Designing a minibinder against transcription elongation factor 1 homolog

Target, transcription elongation factor 1 homolog: TPPPPPPHPAMGRRKSKRKPPPKKKVTGTLETQFTCPFCNHEKSCDVKMDRARNTGVISCTVCLEEFQTPITYLSEPVDVYSDWIDACEAANQ

Starting binder: GRERQIRILRTMITTLRKILPQLIERLREIAANGDDDEEEQAVIRAKIARIRRKIRRLEAQLARL

Predicted starting complex, target first:
């Protein structure tokens, strides 16, 4: 009988190197909606920060373009947008 | 085409220029809250610097079009 998959690599998952306490400082009024680079609609892009999966997703509600990038507990919606800009820049070269 | 690339670059630059003051304000708020925030201040400063560099790169690309 094959063993069940390991629950999660608890030893490696212990990444205790960077599990800060839950409460951080105030993030202020950082923008969570951005202008889509493809359709140019202002505030059409929403950012979802899935910290349980360490994934940030930005998506446009007009043209439905979507971009996903890894995040950390230090990441904010602006970082996801910045990563999207880098990807768009590479595509335009 | 070229016109599309110009619009995309302008949109990126405009958006990034709107983000910069928000990060600067956040940095000021963190500075007011205490010294335990030095690490967070460094993170925010790095984000500001990254965005400023990105704006310069995009503006240079726009100027070449």
């Amino acid at each position: 009988t094959p063993p069940p998959p390991p629950p999660h690599p608890a030893m490696g998952r212990r990444k205790s190197k960077r599990k800060p306490p839950p409460k951080k400082k105030v993030t202020g009024t950082l923008e969570t909606q951005f202008t889509c680079p493809f359709c140019n609609h202002e505030k059409s892009c929403d950012v979802k920060m899935d910290r349980a999966r360490n994934t940030g997703v930005i998506s446009c509600t007009v043209c439905l373009e979507e971009f996903q990038t890894p995040i950390t507990y230090l990441s904010e919606p602006v970082d996801v947008y910045s990563d999207w800009i880098d990807a768009c820049e590479a595509a335009n070269q | 085409g070229r016109e599309r690339q110009i619009r995309i670059l302008r949109t990126m630059i405009t958006t990034l220029r709107k983000i910069l003051p928000q990060l600067i304000e956040r940095l000021r708020e963190i500075a007011a809250n205490g010294d335990d925030d030095e690490e967070e201040q460094a993170v925010i400063r790095a984000k500001i610097a990254r965005i400023r560099r990105k704006i310069r790169r995009l503006e240079a690309q726009l100027a070449r079009l």

Every structure and binding outcome here is computed rather than measured.

Problem. The starting binder is the first template, the design to beat. A variant has methionine in place of Arg7, which grazes target Asn40, and valine in place of Ile44, which makes no lasting contact. How would you characterise their impact on the bound state?

Solution. The modelled bound state is essentially unaltered, so the template stays. Met7 only brushes target Phe38 and Asn40, and Val44 remains free, suggesting that both positions are peripheral.

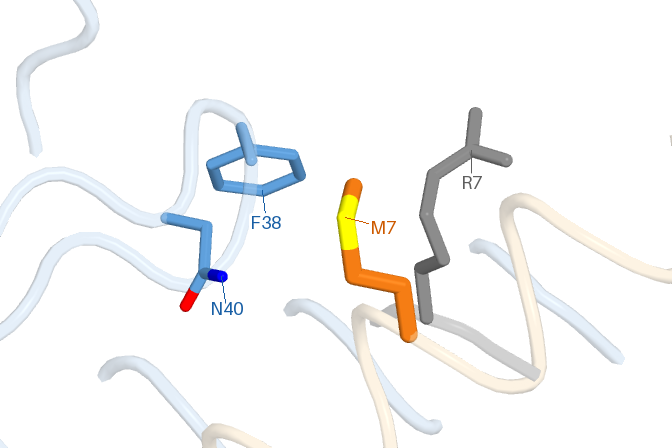
Methionine (orange) in place of Arg7 (gray), with target Phe38 and Asn40 (blue). In every panel, a dashed line is a polar contact in that particular model; only those that persist from model to model count as bonds in the text.

Problem. Ile19 rests against target Phe34, Val78 and Tyr81, while Glu39 skims target Tyr73. Assess whether valine in place of Ile19, leucine in place of Glu39 and alanine in place of Ile44 damage binding.

Solution. They don't; predicted binding is stable, and the template stands. Val19 trades target Tyr81 for Glu31, and the other two make no steady contact. A smaller hydrophobic side chain apparently suffices at 19.

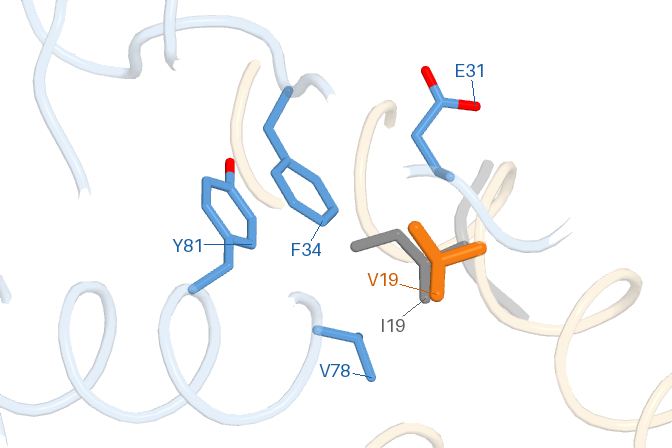
Valine in place of Ile19, with target Phe34, Val78 and Tyr81.

Problem. Arg26 hydrogen-bonds to the target backbone at Lys25 and Val26 and touches target Leu30; Asp37 grazes target Lys25. Predict how serine in place of Arg26 and glutamine in place of Asp37 shift affinity.

Solution. In neither direction; predicted affinity is about the same, and neither is kept. Ser26 barely reaches the target and Gln37 loses touch, but binder Ile30 now meets target Val26, perhaps compensating.

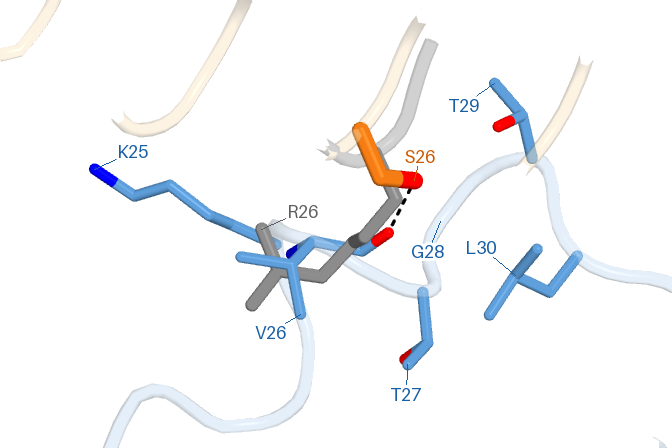
Serine in place of Arg26, with target Lys25, Val26 and Leu30.

Problem. Glu40 leans on target Lys25. How do tryptophan in place of Glu40 and arginine in place of the unengaged Ile44 affect the bound state?

Solution. It is little altered in the model, so the template remains. Trp40 meets target Leu74 and Arg44 brushes target Glu76, while binder Gln22 loses a hydrogen bond. Gains and losses may cancel.

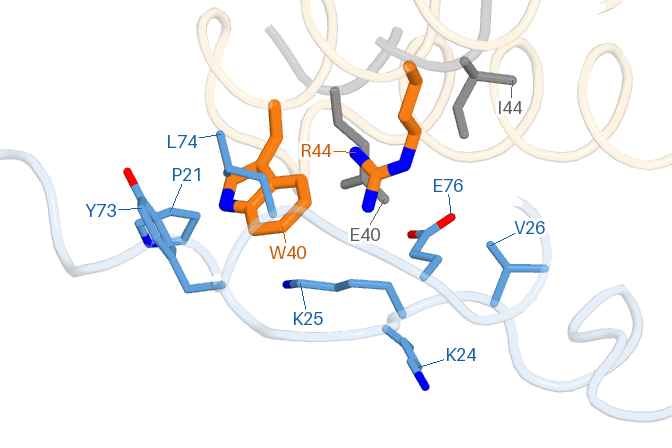
Tryptophan in place of Glu40 and arginine in place of Ile44, with target Lys25, Leu74 and Glu76.

Problem. Assess whether glycine in place of Arg7, which grazes target Asn40, damages binding.

Solution. It doesn't; computed binding holds, as does the template. Gly7 has no steady contact, so the arginine probably contributes little.

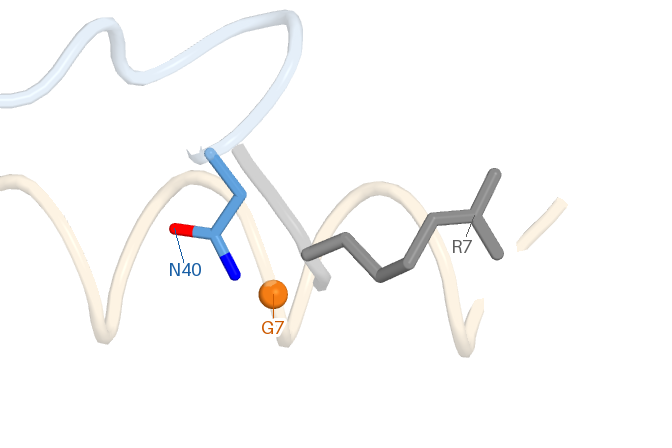
Glycine in place of Arg7, with target Asn40.

Problem. A variant has tyrosine in place of Arg26, which bonds to the target backbone, and alanine in place of the unengaged Asn33. Which way does affinity shift?

Solution. Neither way, by prediction, and the template stays. Tyr26 keeps only the contact with target Leu30, again suggesting that those backbone bonds are dispensable.

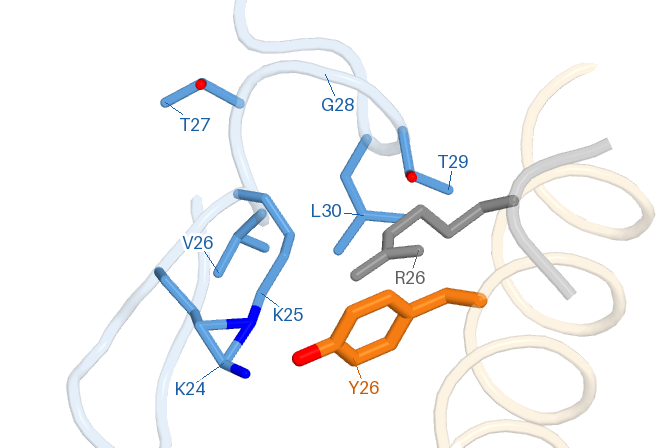
Tyrosine in place of Arg26, with target Lys25, Val26 and Leu30.

Problem. Lys47 forms salt bridges with target Glu76 and Asp79 and bonds to target Leu74's backbone; Arg57 pairs with target Glu89. How do alanine in place of Lys47 and lysine in place of Arg57 affect the bound state?

Solution. The predicted bound state is greatly destabilised, and the variant is dropped. No reliable arrangement emerges, so new contacts are unknown. Removing a positive charge beside acidic residues is a plausible cause, though neither substitution is isolated.

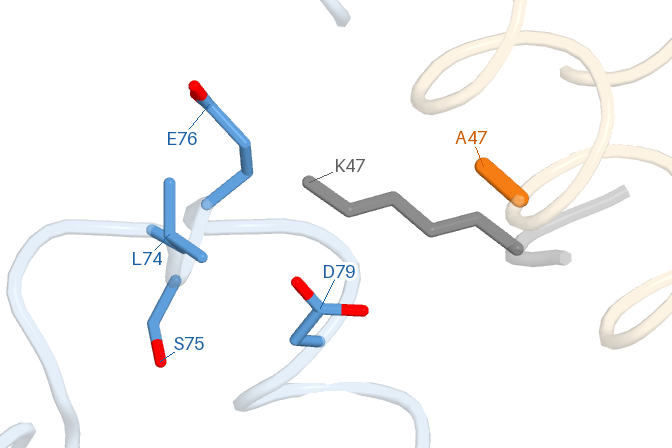
Alanine in place of Lys47, with target Leu74, Glu76 and Asp79.

Problem. Thr15 lies against target Phe34 and Tyr81, hydrogen-bonding to the latter. Assess whether leucine in place of Thr15 damages binding.

Solution. It does; predicted binding suffers, so threonine stays. The binder shifts, Leu15 meets target Thr35, Pro37 and Ile85, and binder Ile8 and Met12 lose target Pro37. A larger side chain without a hydroxyl seems to fit poorly here.

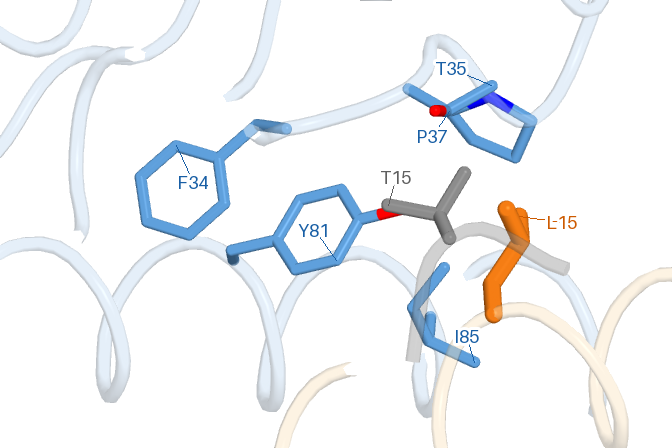
Leucine in place of Thr15, with target Phe34, Pro37 and Tyr81.

Problem. Lys54 lies along target Ser82 and Ile85 and pairs with target Asp86. Predict the direction in which methionine in place of Lys54 shifts affinity.

Solution. Upward; predicted affinity rises, and this variant becomes the template. Met54 gives up the salt bridge but keeps the other two contacts. An uncharged chain probably suits the hydrophobic target Ile85, being cheaper to shield from water.

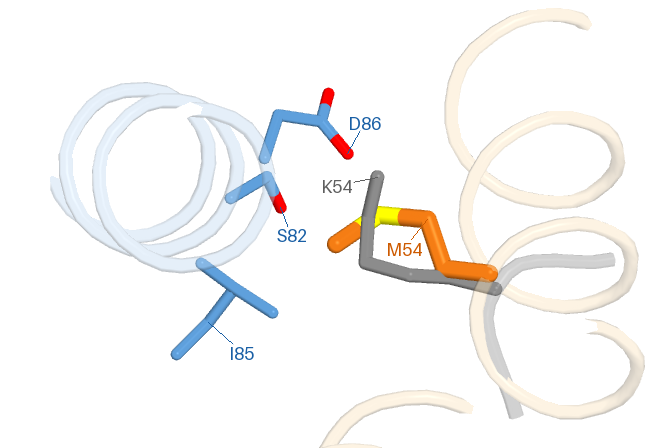
Methionine in place of Lys54, with target Ser82, Ile85 and Asp86.

Problem. Thr11 touches target Thr35 and Pro37 and hydrogen-bonds to target Asn40. How would you characterise the impact of tyrosine in place of Thr11?

Solution. The modelled bound state is strongly destabilised, so the template stands. Tyr11 loses target Pro37 and the hydrogen bond, and binder Thr15 parts from target Tyr81. The ring is probably too bulky for this target loop.

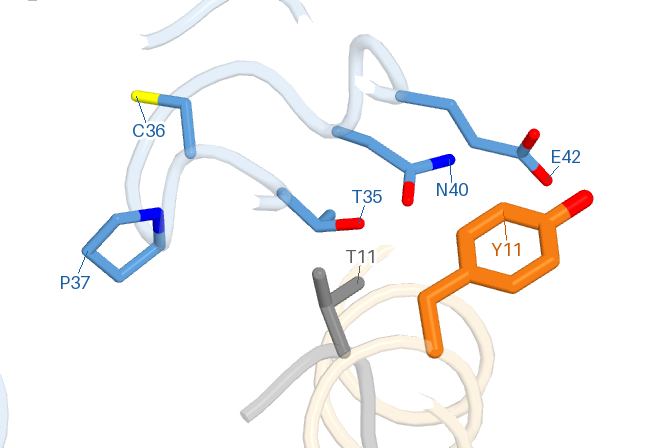
Tyrosine in place of Thr11, with target Thr35, Pro37 and Asn40.

Problem. Met12 contacts target Pro37, Ile85 and Cys88; Thr15 touches target Tyr81; Val43 grazes target Leu74. Assess whether phenylalanine in place of Met12, isoleucine in place of Thr15 and tryptophan in place of Val43 damage binding.

Solution. They do; computed binding suffers, and none is kept. Phe12 retains methionine's partners, Ile15 adds target Thr35, and Trp43 bonds to target Leu74's backbone while binder Lys47 loses that bond. Bulk at 15 may again hurt, but blame cannot be apportioned.

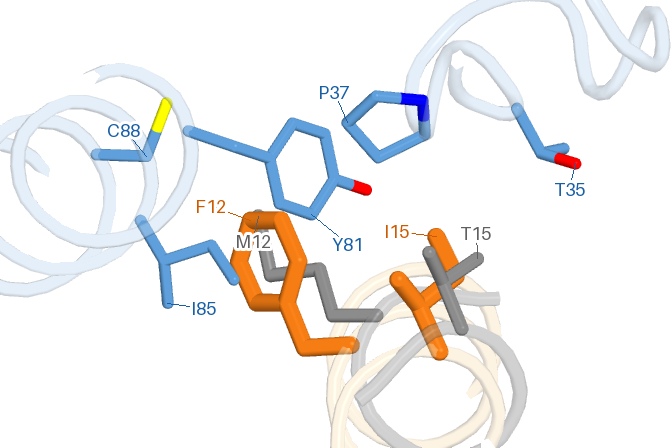
Phenylalanine in place of Met12 and isoleucine in place of Thr15, with target Pro37, Tyr81 and Ile85.

Problem. Met12 sits among target Pro37, Ile85 and Cys88, whereas Lys18 has no steady partner. Predict how serine in place of Met12 and arginine in place of Lys18 shift affinity.

Solution. Upward; affinity is expected to rise, and both enter the template. Ser12 keeps only target Ile85, while Arg18 forms a salt bridge with target Glu31. That bridge may outweigh the lost packing, though neither substitution is tested alone.

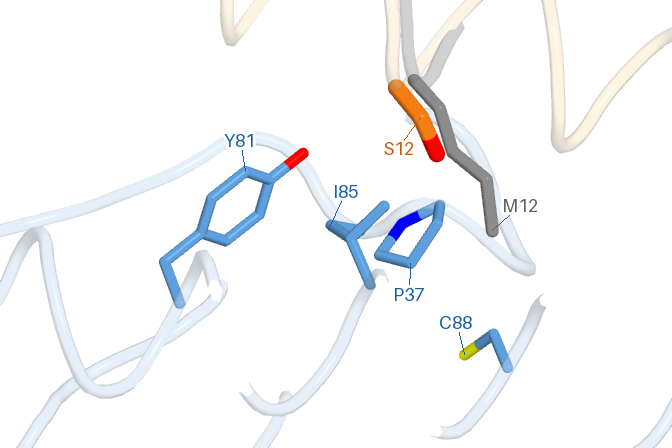
Serine in place of Met12, with target Pro37, Ile85 and Cys88.

Problem. Arg18 pairs with target Glu31, Glu39 is free, and Leu58 skims target Ile85 and Glu89. How do histidine in place of Arg18, threonine in place of Glu39 and arginine in place of Leu58 affect the bound state?

Solution. It is severely destabilised in the model, and all three are discarded. His18 exchanges the salt bridge for a hydrogen bond, Thr39 stays free, and Arg58 gains bridges to target Asp86 and Glu89. These contacts do not explain so large a loss.

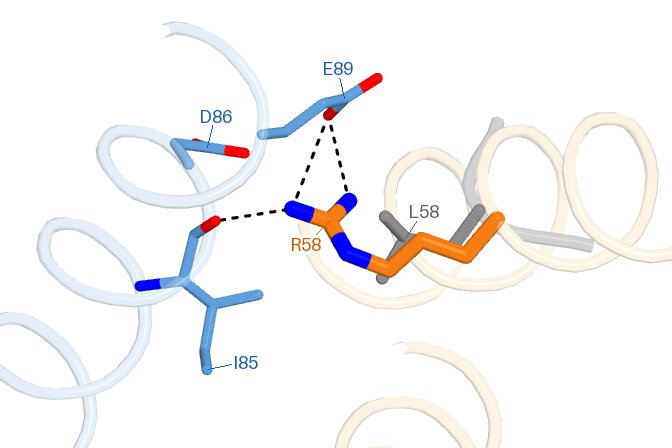
Arginine in place of Leu58, with target Ile85, Asp86 and Glu89.

Problem. Ile8 touches target Pro37 and Phe38, Ser12 target Ile85, and Thr15 target Tyr81. Assess whether methionine in place of Ile8, methionine in place of Ser12 and serine in place of Thr15 damage binding.

Solution. They don't; predicted binding improves, giving a new template. Met8 keeps both partners, Met12 regains target Pro37, Ser15 hydrogen-bonds to target Tyr81, and binder Arg18 pairs with target Glu42. Flexible hydrophobic chains beside a small hydroxyl may seat the helix better, but the credit is shared.

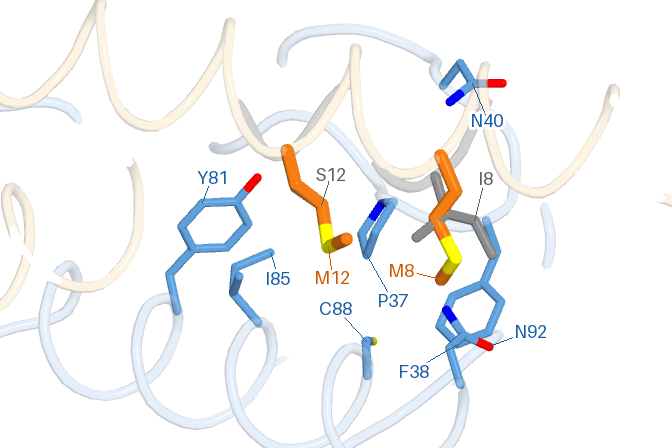
Methionine in place of both Ile8 and Ser12, with target Pro37, Phe38 and Ile85.

Problem. Binder Ile30 has no lasting contact. Predict how tyrosine in place of Ile30 shifts affinity.

Solution. In neither direction; computed affinity holds, and isoleucine stays. Tyr30 reaches target Lys24 and bonds to target Lys25's backbone, but this lysine-rich stretch may be too mobile to reward contact.

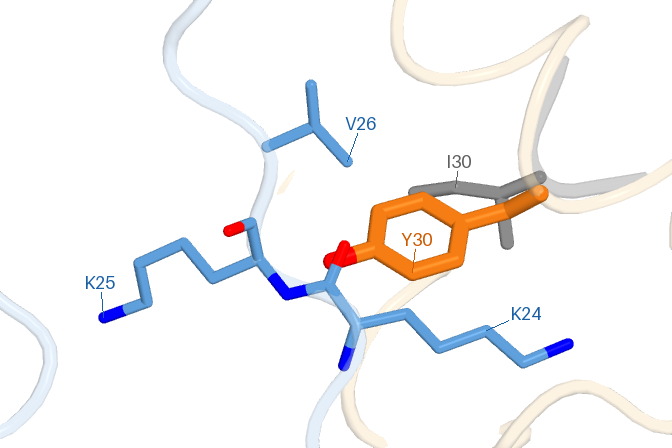
Tyrosine in place of Ile30, with target Lys24 and Lys25.

Problem. Binder Glu40 is now unengaged, while Lys47 holds target Leu74, Glu76 and Asp79. How do leucine in place of Glu40 and arginine in place of Lys47 affect the bound state?

Solution. The predicted bound state is about the same, and the template remains. Leu40 is free, and Arg47 preserves the backbone bond and the bridge to target Asp79. Either positive side chain seems to serve.

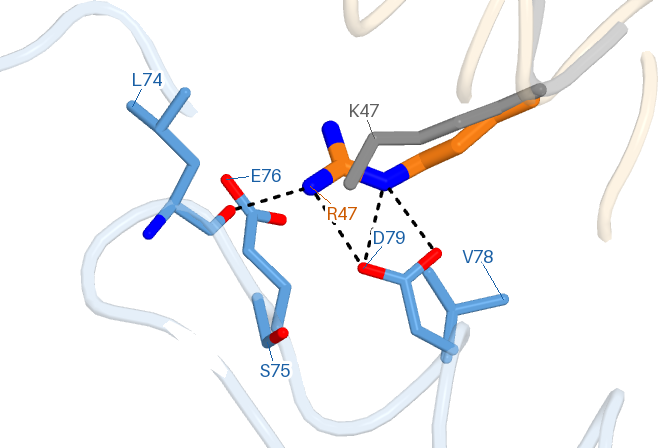
Arginine in place of Lys47, with target Leu74, Glu76 and Asp79.

The best design overall carries Met8, Ser15, Arg18 and Met54 and is predicted to bind far better than the start, with a confidently modelled interface: GRERQIRMLRTMITSLRRILPQLIERLREIAANGDDDEEEQAVIRAKIARIRRMIRRLEAQLARL

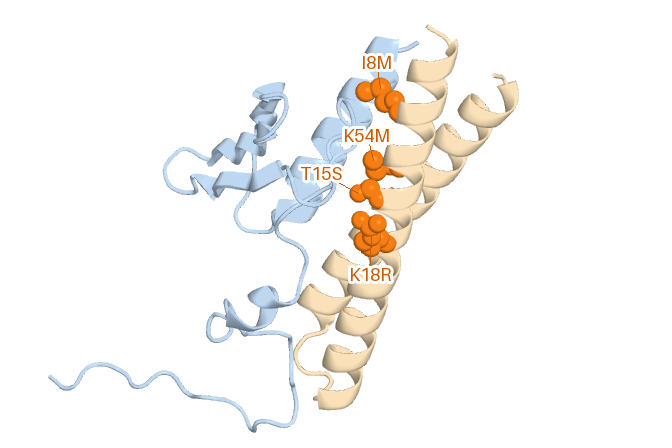
The final complex, with the target pale blue, the binder pale orange and the changed side chains as orange spheres.

On the binder's first helix, the predictions favor hydrophobic side chains at 8, 12 and 19, covering target Pro37, Phe38, Ile85, Phe34 and Val78. They favor small hydroxyl residues at 11 and 15, facing target Asn40 and Tyr81, and probably arginine at 18, near target Glu31 and Glu42.

On the second helix, they favor methionine at 54 against target Ile85, flanked by positive charges at 47, 50 and 57 along the target's acidic stretch from Glu76 to Glu89, although 50 is never varied. They give little reward for new contacts around target Lys24 and Lys25, and argue against bulk at 11 or 15 and, less certainly, against removing the charge at 47.